Mutating a minibinder against an ACT domain-containing protein

The target is an ACT domain-containing protein with this sequence: MIQHLTVIADTRTGLMADVSTALAEAGINIASVEAVEVADKACLRLEVDQLDAALDTLNRKGMTVVAEDVVLLRVADRPGALATISQQLAEADIDIRAITMVHRDESENIVALACEKPDQARELLGQWLV

The starting binder has this sequence: SADLSDDERERQIERLRDNPGEPRQILTIVRILALAAGEPVTDDTIDRYGRALLRAFMPELDPRVVDFAVEELQRLGAEQRAQSAAGAERARR

Predicted complex (target, then binder):
Amino acid sequence: MIQHLTVIADTRTGLMADVSTALAEAGINIASVEAVEVADKACLRLEVDQLDAALDTLNRKGMTVVAEDVVLLRVADRPGALATISQQLAEADIDIRAITMVHRDESENIVALACEKPDQARELLGQWLV
Amino acid sequence: SADLSDDERERQIERLRDNPGEPRQILTIVRILALAAGEPVTDDTIDRYGRALLRAFMPELDPRVVDFAVEELQRLGAEQRAQSAAGAERARR
């Protein structure tokens, strides 16, 4: 099974170097890269040998990363909003792999949730779905 | 690119169906790009952004299979909007 992730970022010099350096420091091999600019953003699709580790590594570097199937959620920008979502997922026995900030505006955050059973998570979290 | 036979195009379509995570990932990227651009996610934005992503990430696809994939992305987008509306209705109860 092919394991891909996509980095979405403002186009800048050194973006690919930063991505490849971060993954190399974590011992993660990049088998292939496809790149395109869409809507003034760089989209780098990477084939990696350790998907969960790559997601964790790039998320810790503050990069927006998308795995094969993530759930997009609109979450209020206030204390405790993510805790409610996390509690519901835990009650349904759905492990969270990563939560990544995708977009922030004045009153709401858009987050990308990488988790087990994304279709079940969407059913559970319908009120927050983007 | 040369036109593929009907059998070859059908094989590409079957591969897309057998790997639903790939079109789902592309739709998610489209939604993120639309949010960043301040655009609504519509059949038009899915066509424009999704087509660019499909051509770059899956360059082996026949142009007619790309058309099929865009239509599938548009159907998935409609399903996700319906799922969000259904979830919001349940939460109000």

Every structure and every effect on binding described here is a computer prediction, not a measurement.

Trial 1. What happens when the starting binder takes I32L+F57R?

Prediction: The pair is predicted to be harmful, so the starting design stays. In the binder's third helix, F57 spreads its ring across target T6, E34, V36, C43 and R45. Arginine keeps only V36 and brings a positive charge near target R45. In the second helix, leucine at 32 still meets target I8 but trades V102 for V66 and L72. Charge repulsion at 57 is a plausible cost, though the two mutations cannot be judged separately.

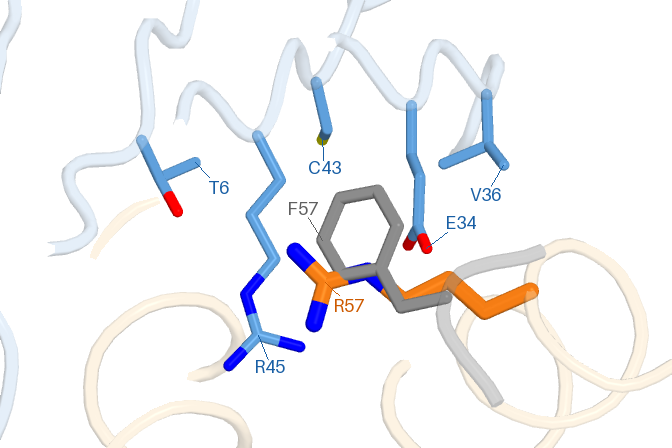
Binder mutation F57R beside target T6, E34, V36, C43 and R45, with the old side chain gray, the new one orange and the target's residues blue. Dashes in these pictures mark polar contacts in a single prediction; the text counts only contacts that most of the models share.

Trial 2. How does Q83E, in the binder's fourth helix, fare?

Prediction: It is predicted to be harmless but brings no gain, and is not kept. The glutamine rests against target R122 and L129. Glutamate gives up both and lies near the like charge of target D119, which suggests that this position contributes little.

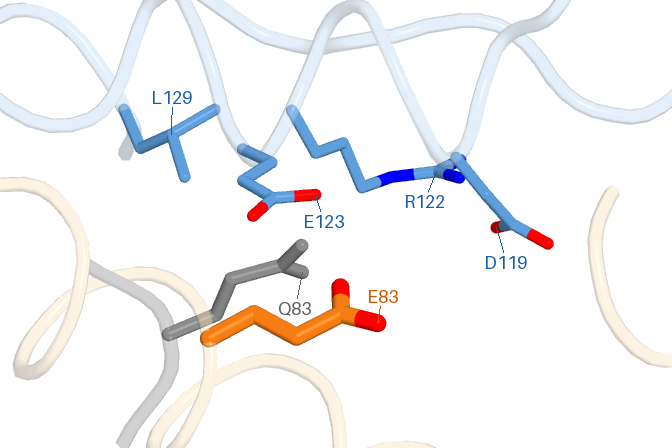
Binder mutation Q83E with target D119, R122, E123 and L129.

Trial 3. What does Q25E+R31Q do in the binder's second helix?

Prediction: This pair is predicted to boost binding and becomes the best design so far. Binder Q25 hydrogen-bonds to target T6 and the backbone of H4, and lies against A67 and E68. Glutamate keeps A67 and hydrogen-bonds to H4 itself, a reasonable match since histidine can donate a hydrogen bond to a carboxylate. At 31, the shorter, neutral glutamine preserves the arginine's contact with target L72 and its hydrogen bond to the V130 backbone. Binder Q80 also gains a bond to that backbone. Either mutation, or both, could account for the gain.

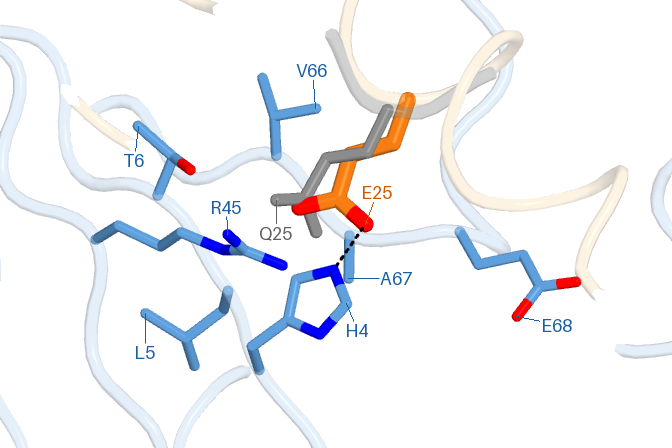
Binder mutation Q25E with target H4, L5, T6, R45, V66, A67 and E68.

Trial 4. What comes of adding A52Q in the binder's third helix?

Prediction: A52Q comes out ahead in the prediction, and the best design so far now carries Q25E+R31Q+A52Q. Alanine only grazes target V38, whereas glutamine is long enough to lie against it. The likely benefit is fuller cover of this nonpolar strand residue by a side chain whose polar tip is comfortable in water. The gain comes even though binder E25 now sits near the like charge of target E68.

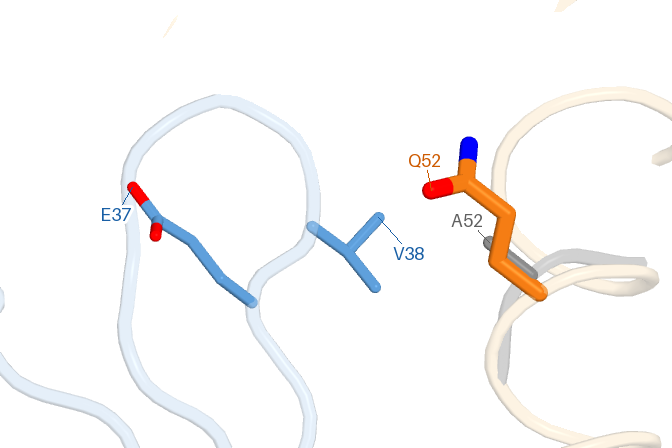
Binder mutation A52Q with target E37 and V38.

Trial 5. How does the binder respond to Q83L?

Prediction: The mutation is predicted to be neutral and is set aside. In the best design so far, binder Q83 touches target L129. Leucine adds R122 and E123, and binder E25 picks up a hydrogen bond to target T6. Leaning on these flexible, charged helix residues apparently adds little.

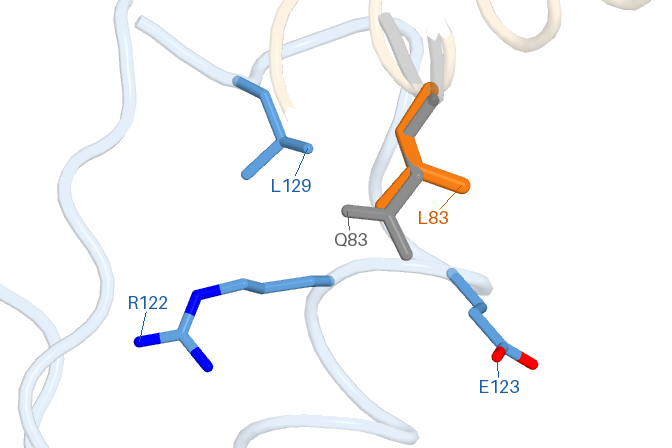
Binder mutation Q83L with target R122, E123 and L129.

Trial 6. What is the effect of Q80E, in the binder's fourth helix?

Prediction: It comes out level in the prediction, so Q80 stays. The glutamine touches target L129 and hydrogen-bonds to the backbone of V130. Glutamate replaces these with a salt bridge to target R122, while binder Q31 loses its own bond to V130. The new charge pair may simply offset what is lost.

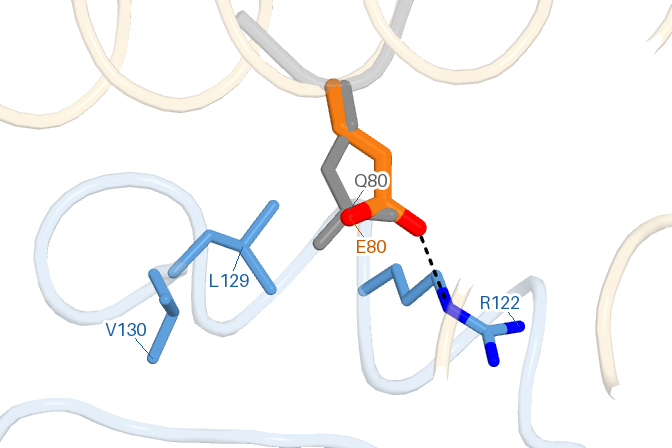
Binder mutation Q80E with target R122, L129 and V130.

Trial 7. And R64A, earlier in the same binder helix?

Prediction: This is predicted to be harmless, with no advantage, and is not adopted. Neither arginine nor alanine makes lasting contact with the target, which fits the lack of effect. Binder Q80 slips away from target L129 at no evident cost.

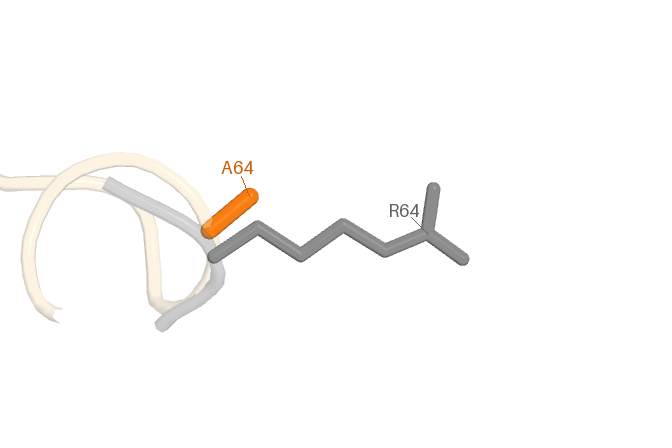
Binder mutation R64A, with no target residue close enough to be drawn.

Trial 8. What does A88V do near the end of that helix?

Prediction: Predicted binding is about unchanged, and the alanine stays. Binder A88 just brushes target Q127, and the bulkier valine settles against it, while binder Q80 again loses target L129. A small nonpolar contact with a polar residue probably offers little.

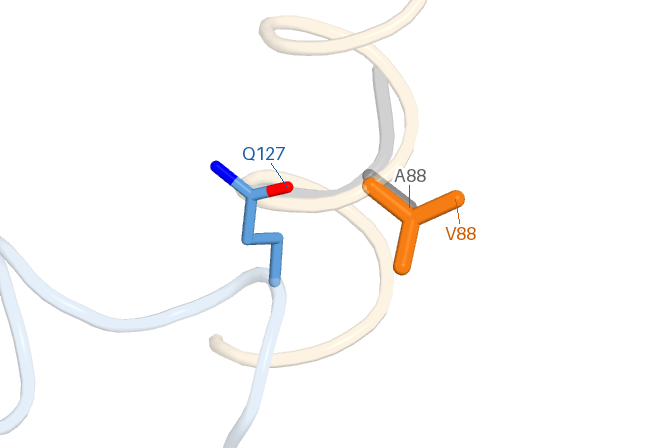
Binder mutation A88V with target Q127.

Trial 9. What follows from L33E, in the binder's second helix?

Prediction: L33E is predicted to diminish binding greatly and is rejected. The leucine nestles against target V38, K41 and C43, where valine, cysteine and the carbon stem of lysine offer a largely nonpolar surface. With glutamate, the binder cannot be reliably placed on the target, so there are no new contacts to read. The likely problem is the cost of taking a charged group out of water and into this patch, even with a lysine nearby.

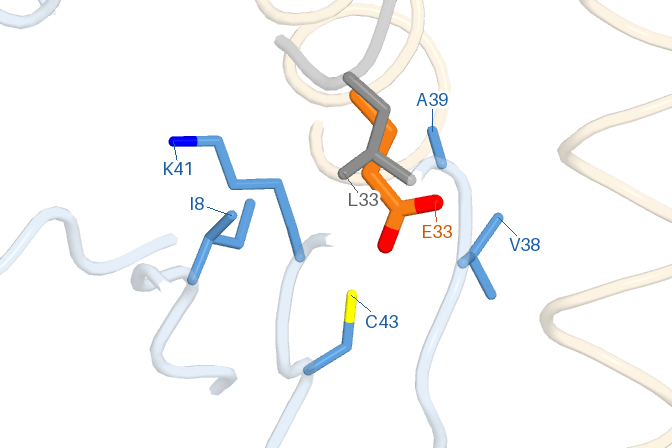
Binder mutation L33E, with the variant laid onto the earlier design's pose, beside target I8, V38, A39, K41 and C43.

Trial 10. How does the binder do with D7A+Q83L?

Prediction: The pair is predicted to make no real difference, and neither mutation is carried forward. Position 7, in the binder's first helix, has no persistent target contact as aspartate or alanine. Leucine at 83 again adds target R122 and E123 to L129, echoing the neutral result it gave alone.

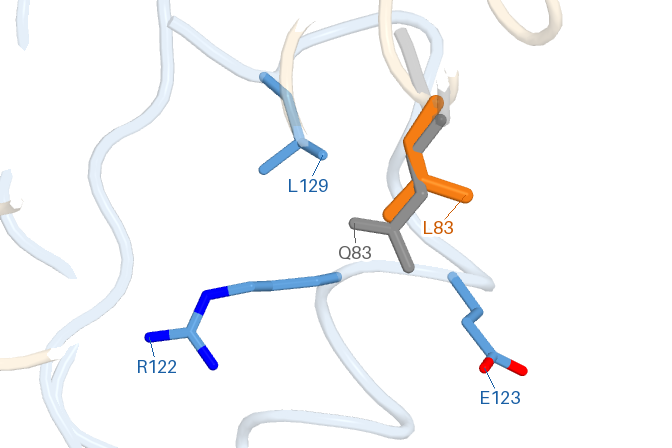
Binder mutation Q83L with target R122, E123 and L129.

Trial 11. What about I29L+G87T, in the binder's second and fourth helices?

Prediction: This design comes out behind in the prediction and is dropped. Leucine at 29 meets the same target residues as isoleucine: T6, I8 and V66. Threonine at 87 presses against target G126 and Q127, which glycine hardly reached. Elsewhere, binder A91 loses target Q127 and binder E25 no longer rests on target E68. A poorer shape fit at 29 or crowding at 87 could be responsible, but the contacts do not settle it.

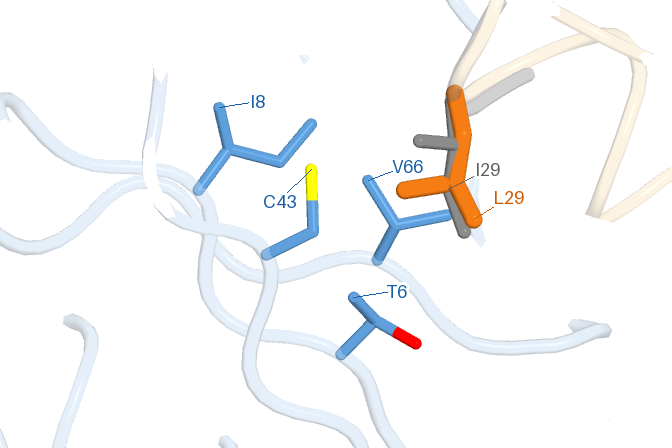
Binder mutation I29L with target T6, I8, C43 and V66.

Trial 12. What does the binder make of Q80Y?

Prediction: Tyrosine is predicted to be harmless, though no better, and is not retained. It keeps the glutamine's contact with target L129, gives up the bond to the V130 backbone, and both lies against and hydrogen-bonds to R122. As with glutamate here, exchanging one polar partner for another seems to be an even trade.

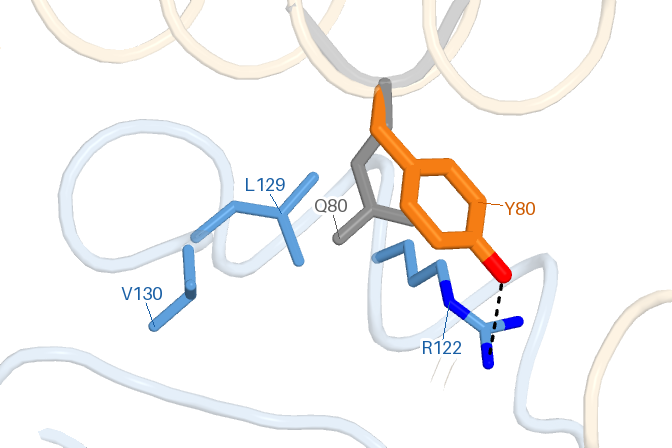
Binder mutation Q80Y with target R122, L129 and V130.

Trial 13. What happens with M58D, in the loop after the binder's third helix?

Prediction: The mutation is predicted to be harmful, so M58 remains. Methionine makes only glancing contact with target R45, and aspartate forms no stable contact, not even a salt bridge to that arginine. Farther off, binder I32 loses target T64 and binder E25 moves from target E68, while binder Q31 comes to rest on target V130. The direct contacts do not explain the loss; methionine may help hold the binder's own shape.

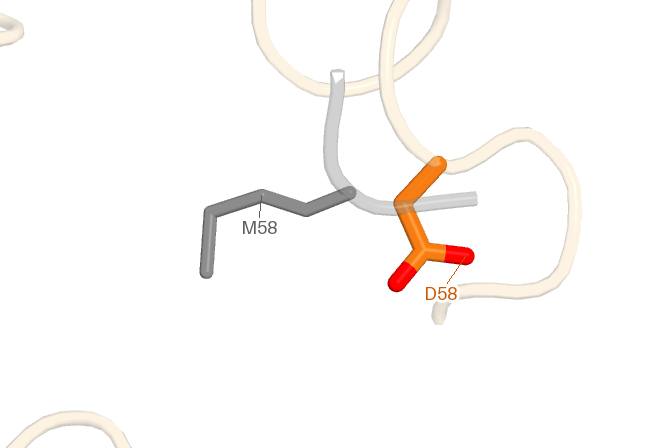
Binder mutation M58D, with the old binder laid onto the new pose and no target residue close enough to be drawn.

Trial 14. How does L33D fare in the binder?

Prediction: It comes out far behind in the prediction and is discarded. The leucine's fit against target V38, K41 and C43 gives way to a complex with no dependable arrangement. Aspartate is shorter than glutamate and less suited to a helix, but their shared result suggests that this site needs nonpolar bulk and tolerates negative charge poorly.

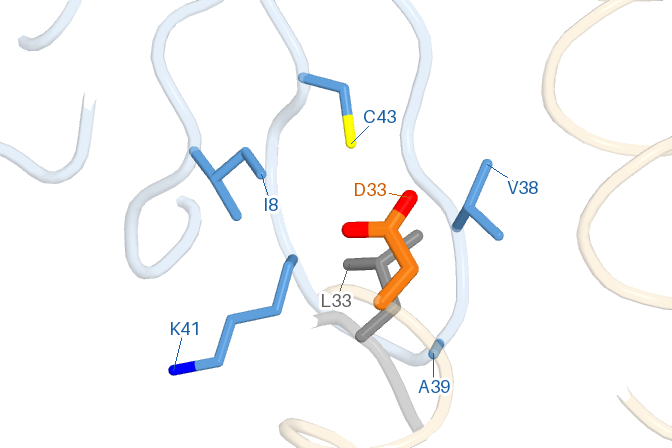
Binder mutation L33D, with the variant laid onto the earlier design's pose, beside target I8, V38, A39, K41 and C43.

Trial 15. What is the result of R24E+F57M in the binder?

Prediction: Together they are predicted to diminish binding sharply, and both are left out. Binder R24, in the second helix, forms a salt bridge with target D119 and lies against R122 despite their like charges. Glutamate loses both and sits against the acidic target D69. Methionine at 57 keeps target V36 and R45 but not T6, E34 or C43, and binder Q31 loses its bond to the target V130 backbone. Reversing a charge among acidic neighbours is a plausible cause, but the pair does not isolate it.

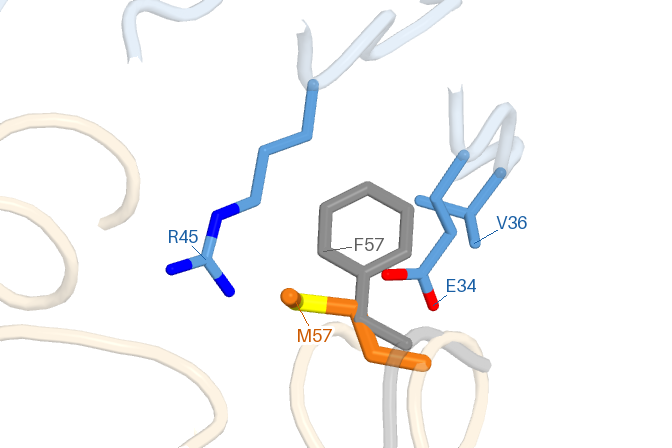
Binder mutation F57M, with the old binder laid onto the new pose, beside target E34, V36 and R45.

Trial 16. What does E25Q+L35R do in the binder's second helix?

Prediction: The combination is predicted to be harmful and is not kept. Glutamine at 25 removes the charge near target E68, but hydrogen-bonds to the V66 backbone in place of H4. Arginine at 35 keeps the leucine's contact with target I110, adds H103 and forms a salt bridge with D105, while approaching the like charge of R74. Binder I29, Q31 and I32 lose contacts with target V66, V130 and T64, respectively. The helix may be seated less well, and either mutation could be the cause.

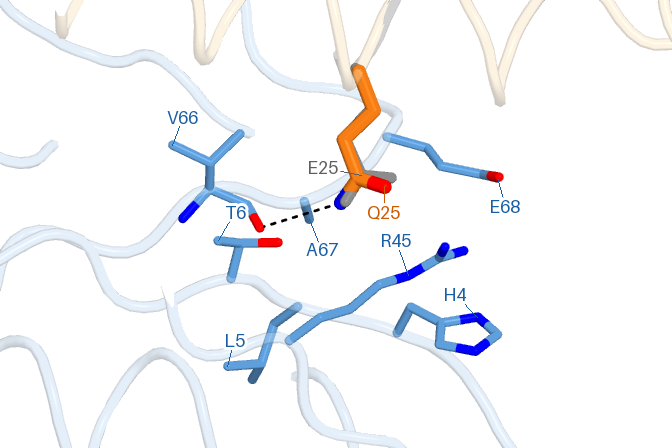
Binder mutation E25Q with target H4, L5, T6, R45, V66, A67 and E68.

Trial 17. And Q52E+F57S, in the binder's third helix?

Prediction: The pair comes out about even in the prediction, so nothing changes. Glutamate at 52 lies against target V38 as glutamine did. Serine at 57 gives up the ring's broad contact and only skims target V36. Meanwhile, binder R17 and D18 form backbone hydrogen bonds with target R45, and binder N19 meets target E34, perhaps compensating. The ring is therefore dispensable in this setting, which cautions against blaming its loss alone for the earlier results at 57.

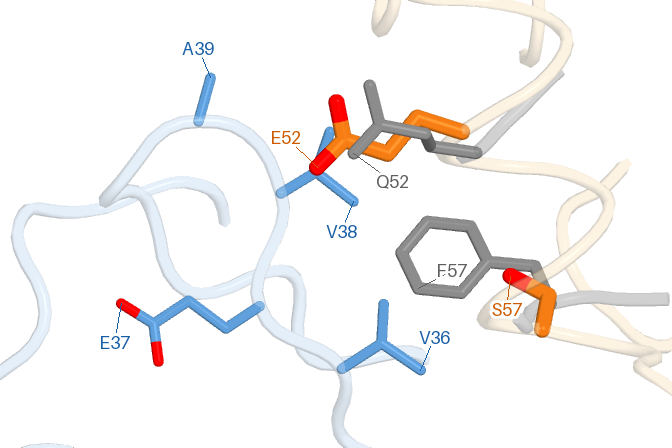
Binder mutations Q52E+F57S, with the old binder laid onto the new pose, beside target V36, E37, V38 and A39.

Trial 18. What comes of R90Y, in the binder's fourth helix?

Prediction: It is predicted to be harmless without being helpful, and R90 stays. The arginine hydrogen-bonds to the backbone of target E123, while tyrosine finds no regular partner. That bond, so near the binder's tail, seems to matter little.

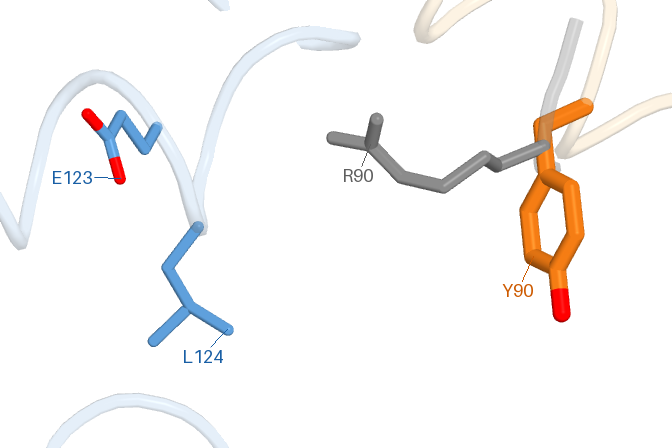
Binder mutation R90Y with target E123 and L124.

The best design overall carries Q25E+R31Q+A52Q and comes out ahead of the start, with a confidently predicted interface. Its sequence is: SADLSDDERERQIERLRDNPGEPREILTIVQILALAAGEPVTDDTIDRYGRQLLRAFMPELDPRVVDFAVEELQRLGAEQRAQSAAGAERARR

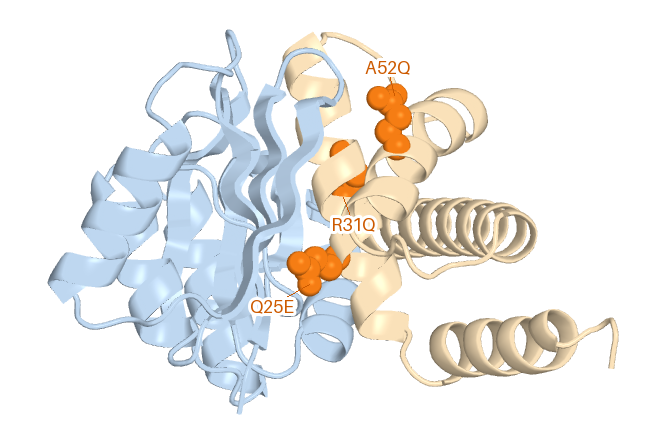
The whole final complex, with the target pale blue, the binder pale orange and the side chains that differ from the start as orange spheres.

The predictions favor a binder that covers the target's strands with the nonpolar side chains of its second and third helices. The clearest case is leucine at binder 33, against target V38, K41 and C43, where acidic residues should be avoided. Around it, binder I29, I32 and L35 cover target T6, I8, V66, L72, V102 and I110, although their mutations were tried only in pairs. Binder Y49, L53 and Q52 gather on target V38, with glutamine favored over alanine at 52. Binder F57 covers the area around target V36, but serine is tolerated there alongside E52.

Among polar contacts, the predictions favor binder E25 and Q31 together, bonding to target H4 and the V130 backbone. They also support keeping binder M58 and, less certainly, a positive charge at binder 24 facing target D119. Placing like charges together, as with binder R57 near target R45, calls for caution, though binder E25 shows that it can be tolerated. Added contacts from binder 80, 83 and 88 bring no predicted gain, so the predictions favor protecting the fit on the strands over enlarging this edge.